# Nanobody variants against EthD

The target is the ethyl tert-butyl ether degradation protein EthD from Mycobacteriales.

Target sequence: MSVHLIFCVKRLETISQEKFLDYWHNVHGPLVRERAEVLGILRYEQAHPVPGNPAGPIAQLRGAPDPFDGVASLWFESLEQFQAGGSTPEGRRAAGELLEDEKRFIDLEKSPLWLADDRVVV

Starting nanobody, numbered sequentially along the chain: QVQLVESGGGSVQAGGSLRLSCAASGKTDRVLAYGWFRQAPGKEREGVAALNPIIDLPYYADSVKGRFTVSLDNAKNTVYLQMNSLKPEDTALYYCAASTVPILRFLLPESYDYWGQGTQVTVSA

Backbone model:
């Protein structure tokens, strides 16, 4: 069964949301794509906020905290494939390079990241 | 396709200042990094300063930190290198470079695909 790595991203406070989204998609995204095979990434998606925050009223009714600036989703064939990416010299290098780029625009201490097992309900 | 033309080089006494310009033309909206490099006689080309234009993030070699400033005028598509407190060791042919693909190491010449012809900076003691 595939596993889903979820990364809820807060931008560095020195970067506007517009510049963050531009960099994330147009600079960071291709860096991930180039490293996907070596890391065992089957699918990579970036969730960008919809302009105007149309879910804002729904969030407000729930007393929700401020949203993240984006969510990255990465899928791997299995937990073993996810772990294998970190186990080879090439995978460690690729992962290290992506982490180095993330430090340039992401507030990592405020950006939670975890593995999930997707359960389809609808 | 990006074309780069440097200007502003010249001769100056140690302690002086110069401002280099790099006029970019062509598909400049695709540029993801600008860099300034230099090459002294008998030496390898080395990174001096670079700029990520999307998030306004500059990079500097240790040898020029605090003395040089890189900037971009988006309206003119022109990258500047302000060089202050110049030393004879700064004497070199200075090149402007650009990349239209994402790069990780901004001060490495191998990261860049487009290059200007260079402008000479000479700093006399």
């Amino acid at each position: 069964m595939s596993v889903h790595l979820i990364f809820c991203v807060k931008r560095l406070e020195t970067i506007s949301q517009e510049k963050f989204l531009d960099y994330w998609h147009n600079v960071h995204g291709p860096l991930v794509r180039e490293r996907a095979e070596v890391l065992g990434i089957l699918r990579y998606e970036q969730a960008h906020p919809v302009p105007g925050n149309p879910a804002g009223p729904i969030a407000q009714l729930r007393g929700a905290p401020d949203p993240f600036d984006g969510v990255a989703s990465l899928w791997f064939e299995s937990l073993e494939q996810f772990q294998a990416g970190g186990s080879t010299p090439e995978g460690r290098r690729a992962a290290g390079e992506l982490l180095e780029d993330e430090k340039r625009f992401i507030d990592l201490e405020k950006s939670p990241l975890w593995l999930a097992d997707d359960r389809v309900v609808v | 396709q990006v074309q780069l033309v440097e200007s502003g080089g010249g001769s100056v006494q140690a302690g002086g200042s110069l401002r280099l310009s790099c006029a970019a033309s062509g598909k400049t909206d695709r540029v993801l990094a600008y860099g300034w490099f230099r090459q002294a006689p008998g030496k390898e080309r080395e990174g001096v300063a670079a700029l990520n234009p999307i998030i306004d993030l500059p990079y500097y070699a240790d040898s020029v930190k605090g003395r040089f400033t890189v900037s971009l005028d988006n309206a003119k598509n022109t990258v500047y290198l302000q060089m202050n407190s110049l030393k004879p060791e700064d004497t070199a042919l200075y090149y402007c470079a650009a990349s239209t693909v994402p790069i990780l190491r901004f001060l490495l010449p191998e990261s860049y695909d487009y290059w200007g012809q260079g402008t000479q900076v000479t700093v006399s003691a």

All structures and binding effects here are computed estimates, untested by experiment.

## 1. I54W and I103Q

Is a variant carrying I54W and I103Q likely to gain or lose affinity?

Prediction: It is likely to lose affinity, so the starting design remains the running best. The binder's Ile54, in CDR2, rests against the target's helical Asp22 and Tyr23, while Ile103 in CDR3 only grazes the target's Arg104. The variant has no reliable modeled pose. Tryptophan may be too bulky, but the two edits cannot be judged separately.

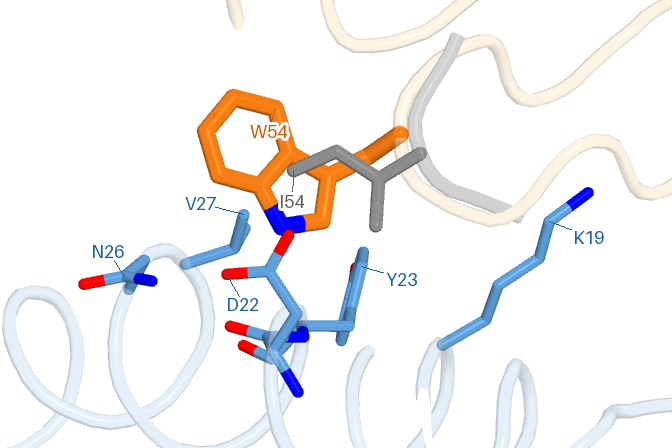
I54W near the target's Asp22 and Tyr23, with the old side chain gray, the new one orange and target residues blue. Here and below, any dashes link polar atoms that lie close in one sampled model; the description keeps to bonds found in a majority of the models.

## 2. I54M

Does I54M improve complementarity with the target?

Prediction: No, modeled binding worsens, and the edit is dropped. Methionine is also hydrophobic, yet the variant cannot be placed with confidence. The target's Asp22 and Tyr23 may suit a compact, branched side chain better than a flexible one.

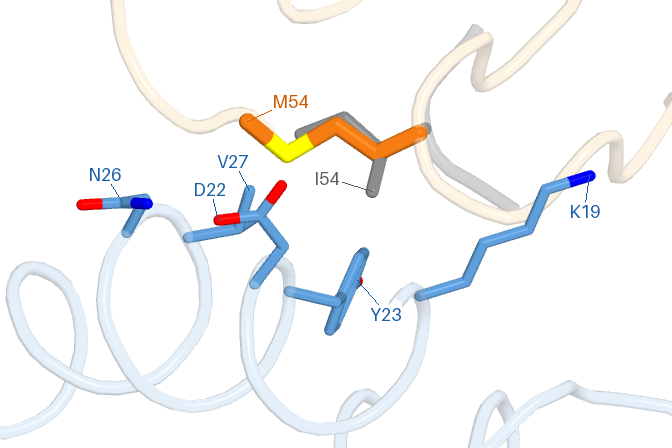
I54M beside the target's Lys19, Asp22 and Tyr23.

## 3. F106G

How does F106G rate as a change to binding?

Prediction: Most likely beneficial, and the variant becomes the running best. Phe106 in CDR3 lies against the target's Arg104, whereas glycine makes no lasting contact. The binder's Arg105 gains a salt bridge to the target's Glu100, though it also nears the like-charged Arg104. The binder's Leu32 loosens from the target's Val27, and its Leu104 from the target's Leu31 and Asp101. A more flexible loop may permit a salt bridge worth those costs.

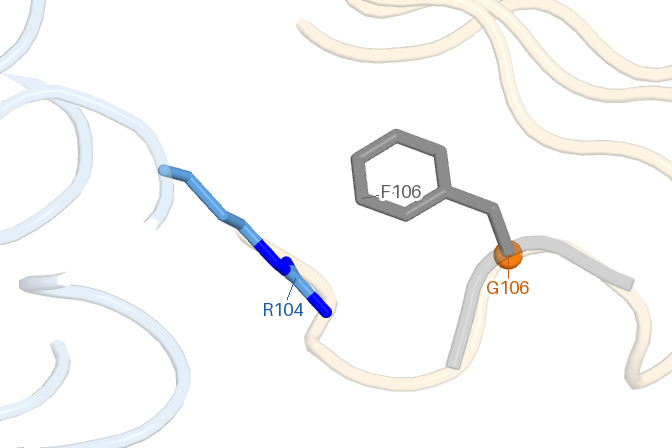
F106G beside the target's Arg104.

## 4. N52I and L104N

Is the variant with N52I and L104N predicted to bind more strongly?

Prediction: No, it appears to bind far more weakly, and neither edit is kept. Asn52 in CDR2 meets the target's Tyr23. Leu104 in CDR3 lies against the target's Glu97 and hydrogen-bonds through its backbone to the target's Arg104. No trustworthy pose emerges, and either the lost amide at 52 or the lost hydrophobic side chain at 104 could be responsible.

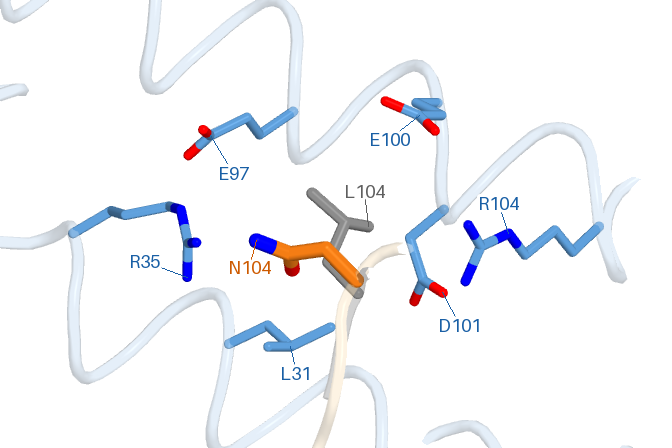
L104N, laid onto the earlier design's pose, near the target's Glu97, Asp101 and Arg104.

## 5. P58A

If P58A were made, would binding suffer?

Prediction: Yes, binding is expected to suffer, so proline stays. Pro58 in CDR2 has no persistent target contact, and the variant's placement is uncertain, so contacts do not explain the loss. Proline's rigid ring may hold the neighboring Leu57 in position against the target's Arg104.

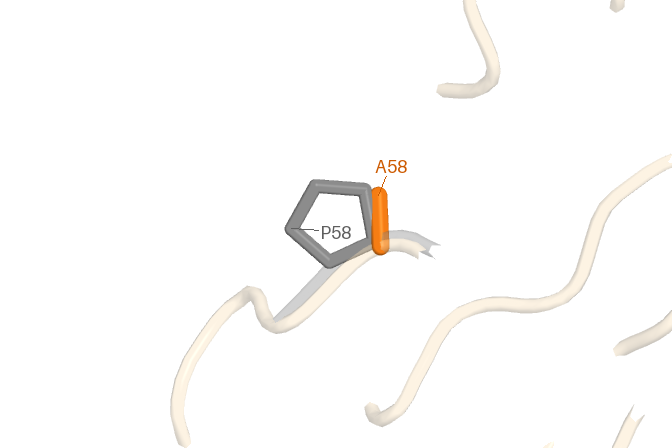
P58A, with no target residue close enough to be drawn.

## 6. L57I and L104E

Are L57I and L104E together likely to raise or lower affinity?

Prediction: They are likely to lower it sharply, and both are discarded. The binder's Leu57 leans on the target's Arg104, and its Leu104 on the target's Glu97. The variant finds no dependable pose. Glutamate could be repelled by the target's acidic Glu97, Glu100 and Asp101, although the altered branching at 57 may also matter.

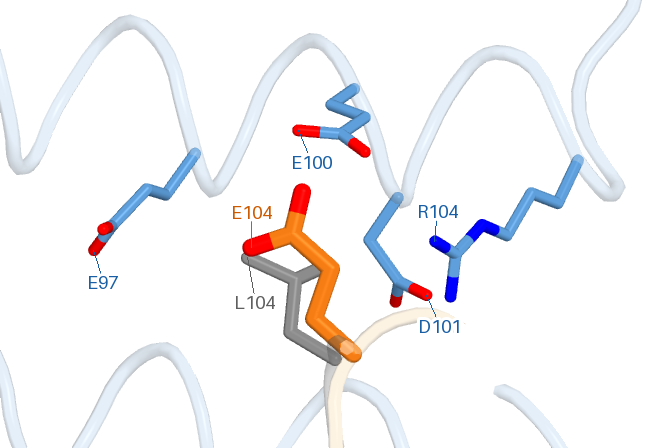
L104E, laid onto the earlier design's pose, near the target's Glu97, Glu100, Asp101 and Arg104.

## 7. L32F

Does L32F improve the fit at the interface?

Prediction: No, modeled binding worsens greatly, and leucine stays. Leu32 in CDR1 only brushes the target's Asn26 and Val27. With phenylalanine, the complex cannot be modeled confidently. Leucine's shape may matter to the surrounding loops more than its light contact suggests.

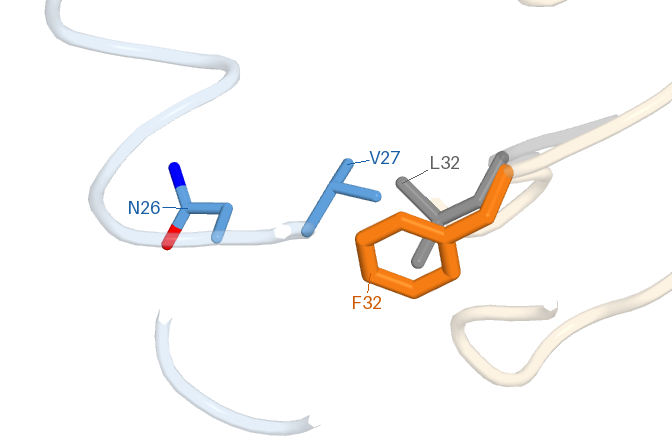
L32F beside the target's Asn26 and Val27.

## 8. I54L

How should I54L be rated for binding?

Prediction: Most likely very harmful, so the running best is unchanged. Ile54 sits against the target's Asp22 and Tyr23, while the leucine variant has no convincing pose. The two residues are equal in size and differ in where they branch, which suggests that this site selects for shape.

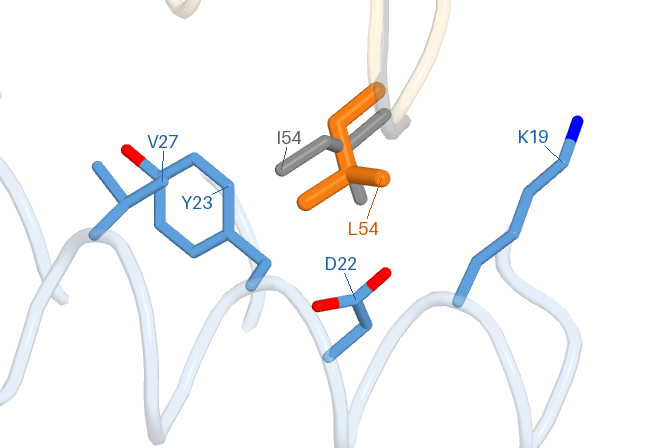
I54L beside the target's Lys19, Asp22 and Tyr23.

## 9. L104R

Is the L104R variant predicted to bind more tightly?

Prediction: No, it appears much weaker and is set aside. The binder's Leu104 contacts the target's Glu97, with its backbone bonded to the target's Arg104. Arginine might seem suited to the nearby acids, but yields no reliable pose. Together with the asparagine and glutamate variants, this suggests a need for hydrophobic packing here.

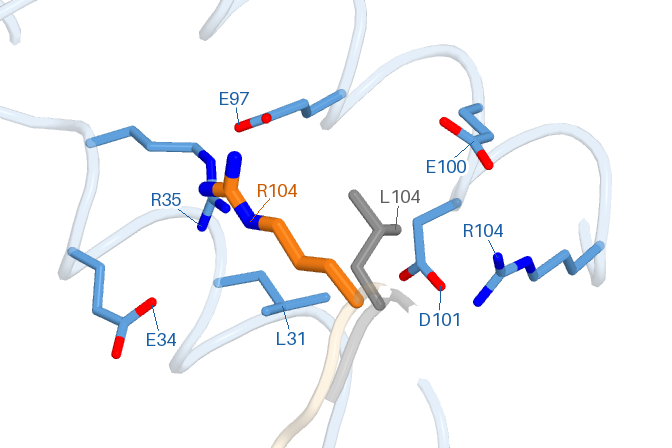
L104R, laid onto the earlier design's pose, near the target's Leu31, Glu97, Asp101 and Arg104.

## 10. N52Q

Would binding suffer with N52Q?

Prediction: No, it is expected to improve, and the edit joins F106G in the running best. The binder's Gln52 touches the target's Tyr23, just as asparagine does, so the contacts leave the gain unexplained. A longer side chain that keeps the amide may settle better against the ring.

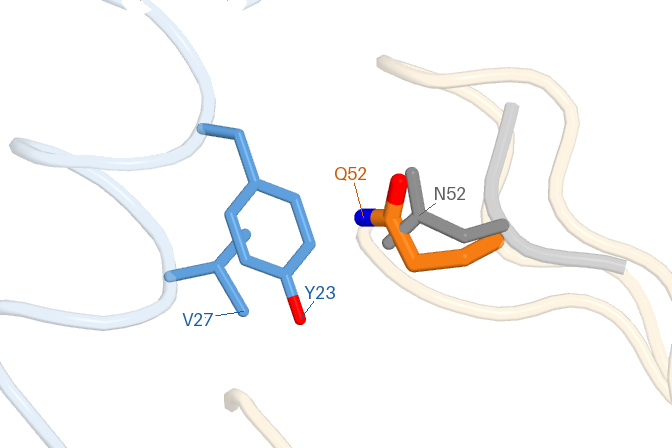
N52Q beside the target's Tyr23 and Val27.

## 11. I54L and Y59I

Is the variant with I54L and Y59I likely to gain or lose affinity?

Prediction: It is likely to lose a great deal, and neither edit is retained. In the running best, Ile54 contacts the target's Lys19, Asp22 and Tyr23, while Tyr59 in CDR2 lies against the target's Arg104 and hydrogen-bonds to it. The variant's pose is uncertain. Isoleucine lacks tyrosine's ring and hydroxyl, but I54L already fares badly alone, so the cost of Y59I is unknown.

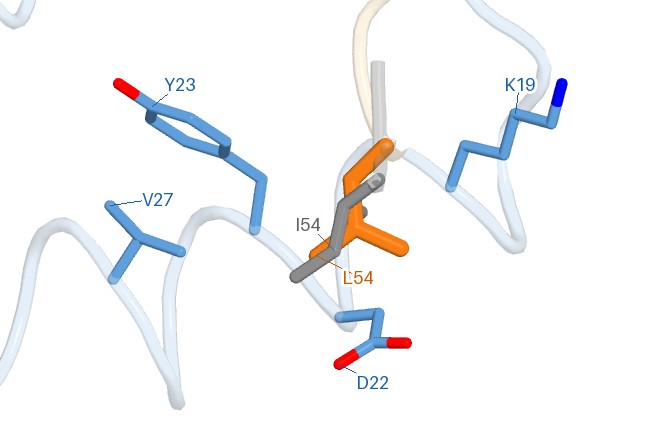
I54L near the target's Lys19, Asp22, Tyr23 and Val27.

## 12. P102T

Does P102T make the binder more complementary to the target?

Prediction: No, computed binding is far worse, and the edit is dropped. Pro102 in CDR3 nestles against the target's Val27, Pro30 and Leu31, a hydrophobic patch on a helix. Threonine gives no credible pose, perhaps because its branched, polar side chain suits that patch poorly.

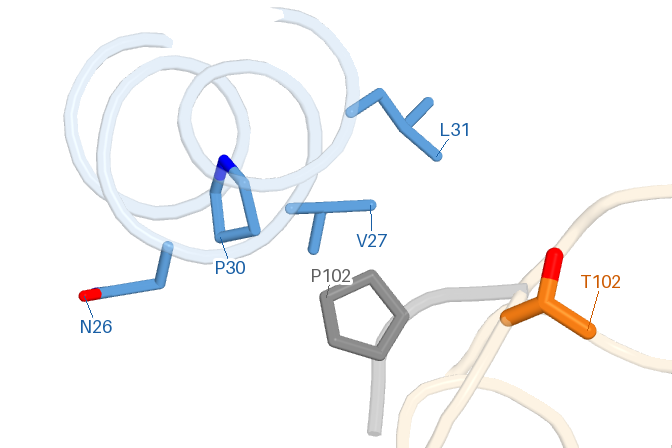
P102T beside the target's Val27, Pro30 and Leu31.

## 13. P102A and D113R

How do P102A and D113R rate as a pair?

Prediction: Most likely beneficial for binding, and both enter the running best. The binder's Ala102 keeps proline's contacts with the target's Val27 and Pro30 but loses Leu31, so a small nonpolar residue seems acceptable. Position 113 in CDR3 has no stable target contact before or after its charge reversal. The contacts do not explain the gain, and neither edit can take sole credit.

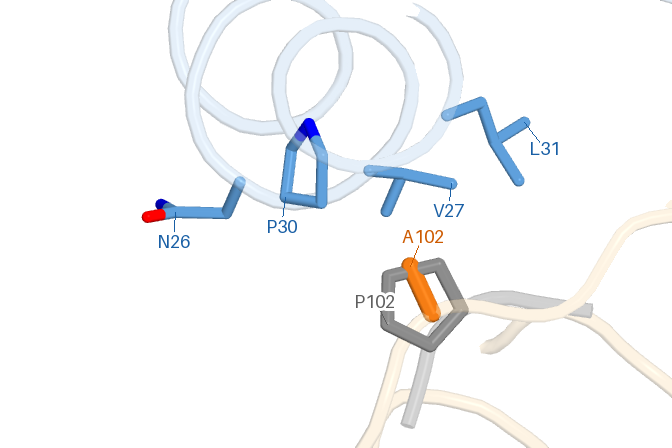
P102A beside the target's Val27, Pro30 and Leu31.

## 14. D29V

Is the D29V variant predicted to bind more strongly?

Prediction: Yes, it appears to bind much more strongly and becomes the running best. Neither aspartate nor valine at this CDR1 position holds a target contact, but the binder's adjacent Arg30 gains a salt bridge to the target's Asp22. Removing a neighboring negative charge may free the arginine to pair across the interface.

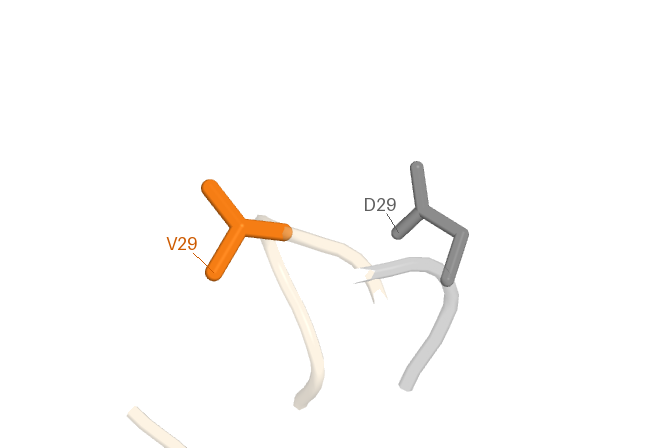
D29V, with the old binder laid onto the new pose and no target residue near enough to be drawn.

## 15. L32M

If L32M were made, would binding suffer?

Prediction: Yes, it is expected to suffer badly, and leucine stays. The binder's Met32 presses on the target's Asn26, which leucine only skims, while its Ile54 loses contact with the target's Lys19. As with phenylalanine, replacing leucine may disturb how the nearby loops sit.

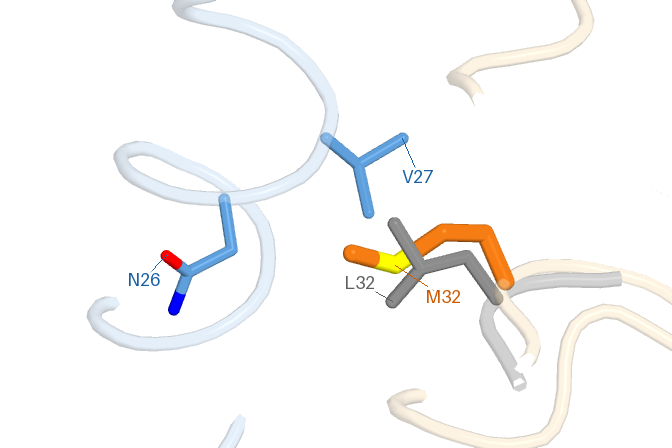
L32M beside the target's Asn26 and Val27.

## What does this target want from a binder?

The best design overall carries D29V, N52Q, P102A, F106G and D113R. It has a confidently modeled interface and is predicted to bind far better than the start.

Final sequence: QVQLVESGGGSVQAGGSLRLSCAASGKTVRVLAYGWFRQAPGKEREGVAALQPIIDLPYYADSVKGRFTVSLDNAKNTVYLQMNSLKPEDTALYYCAASTVAILRGLLPESYRYWGQGTQVTVSA

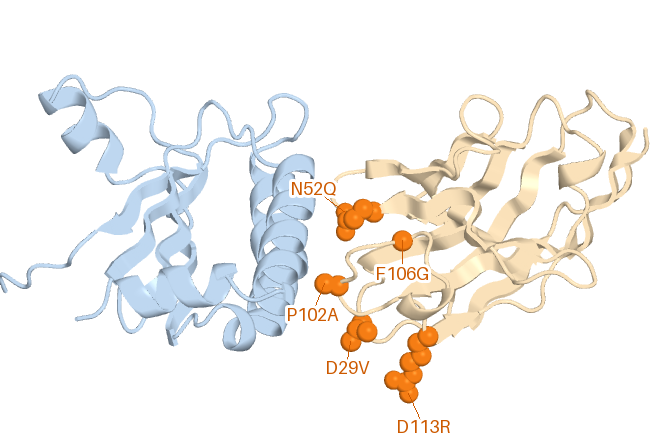
The final complex, with the target pale blue, the binder pale orange and side chains that differ from the start as orange spheres.

In CDR2, the predictions favor Gln52 against the target's Tyr23 and β-branched Ile54 against its Lys19, Asp22 and Tyr23. The binder's Ile55 adds hydrophobic packing around the target's Ile15 and Tyr23, while Leu57 and the hydrogen-bonding Tyr59 engage the target's Arg104.

In CDR3, they favor small, nonpolar Ala102 on the target's Val27, Pro30 and Leu31, the last regained in the final model. Hydrophobic Leu104 covers the target's Leu31, Glu97 and Glu100 and keeps its backbone bond to the target's Arg104.

Arginines supply the modeled salt bridges: the binder's Arg30 to the target's Asp22, and its Arg105 to the target's Glu97 and Glu100. Val29 and Gly106 appear to enable these pairings indirectly.

The predictions argue against replacing the binder's Ile54 or Leu32, even with similar hydrophobic residues, and against alanine at 58, threonine at 102, or polar and charged side chains at 104.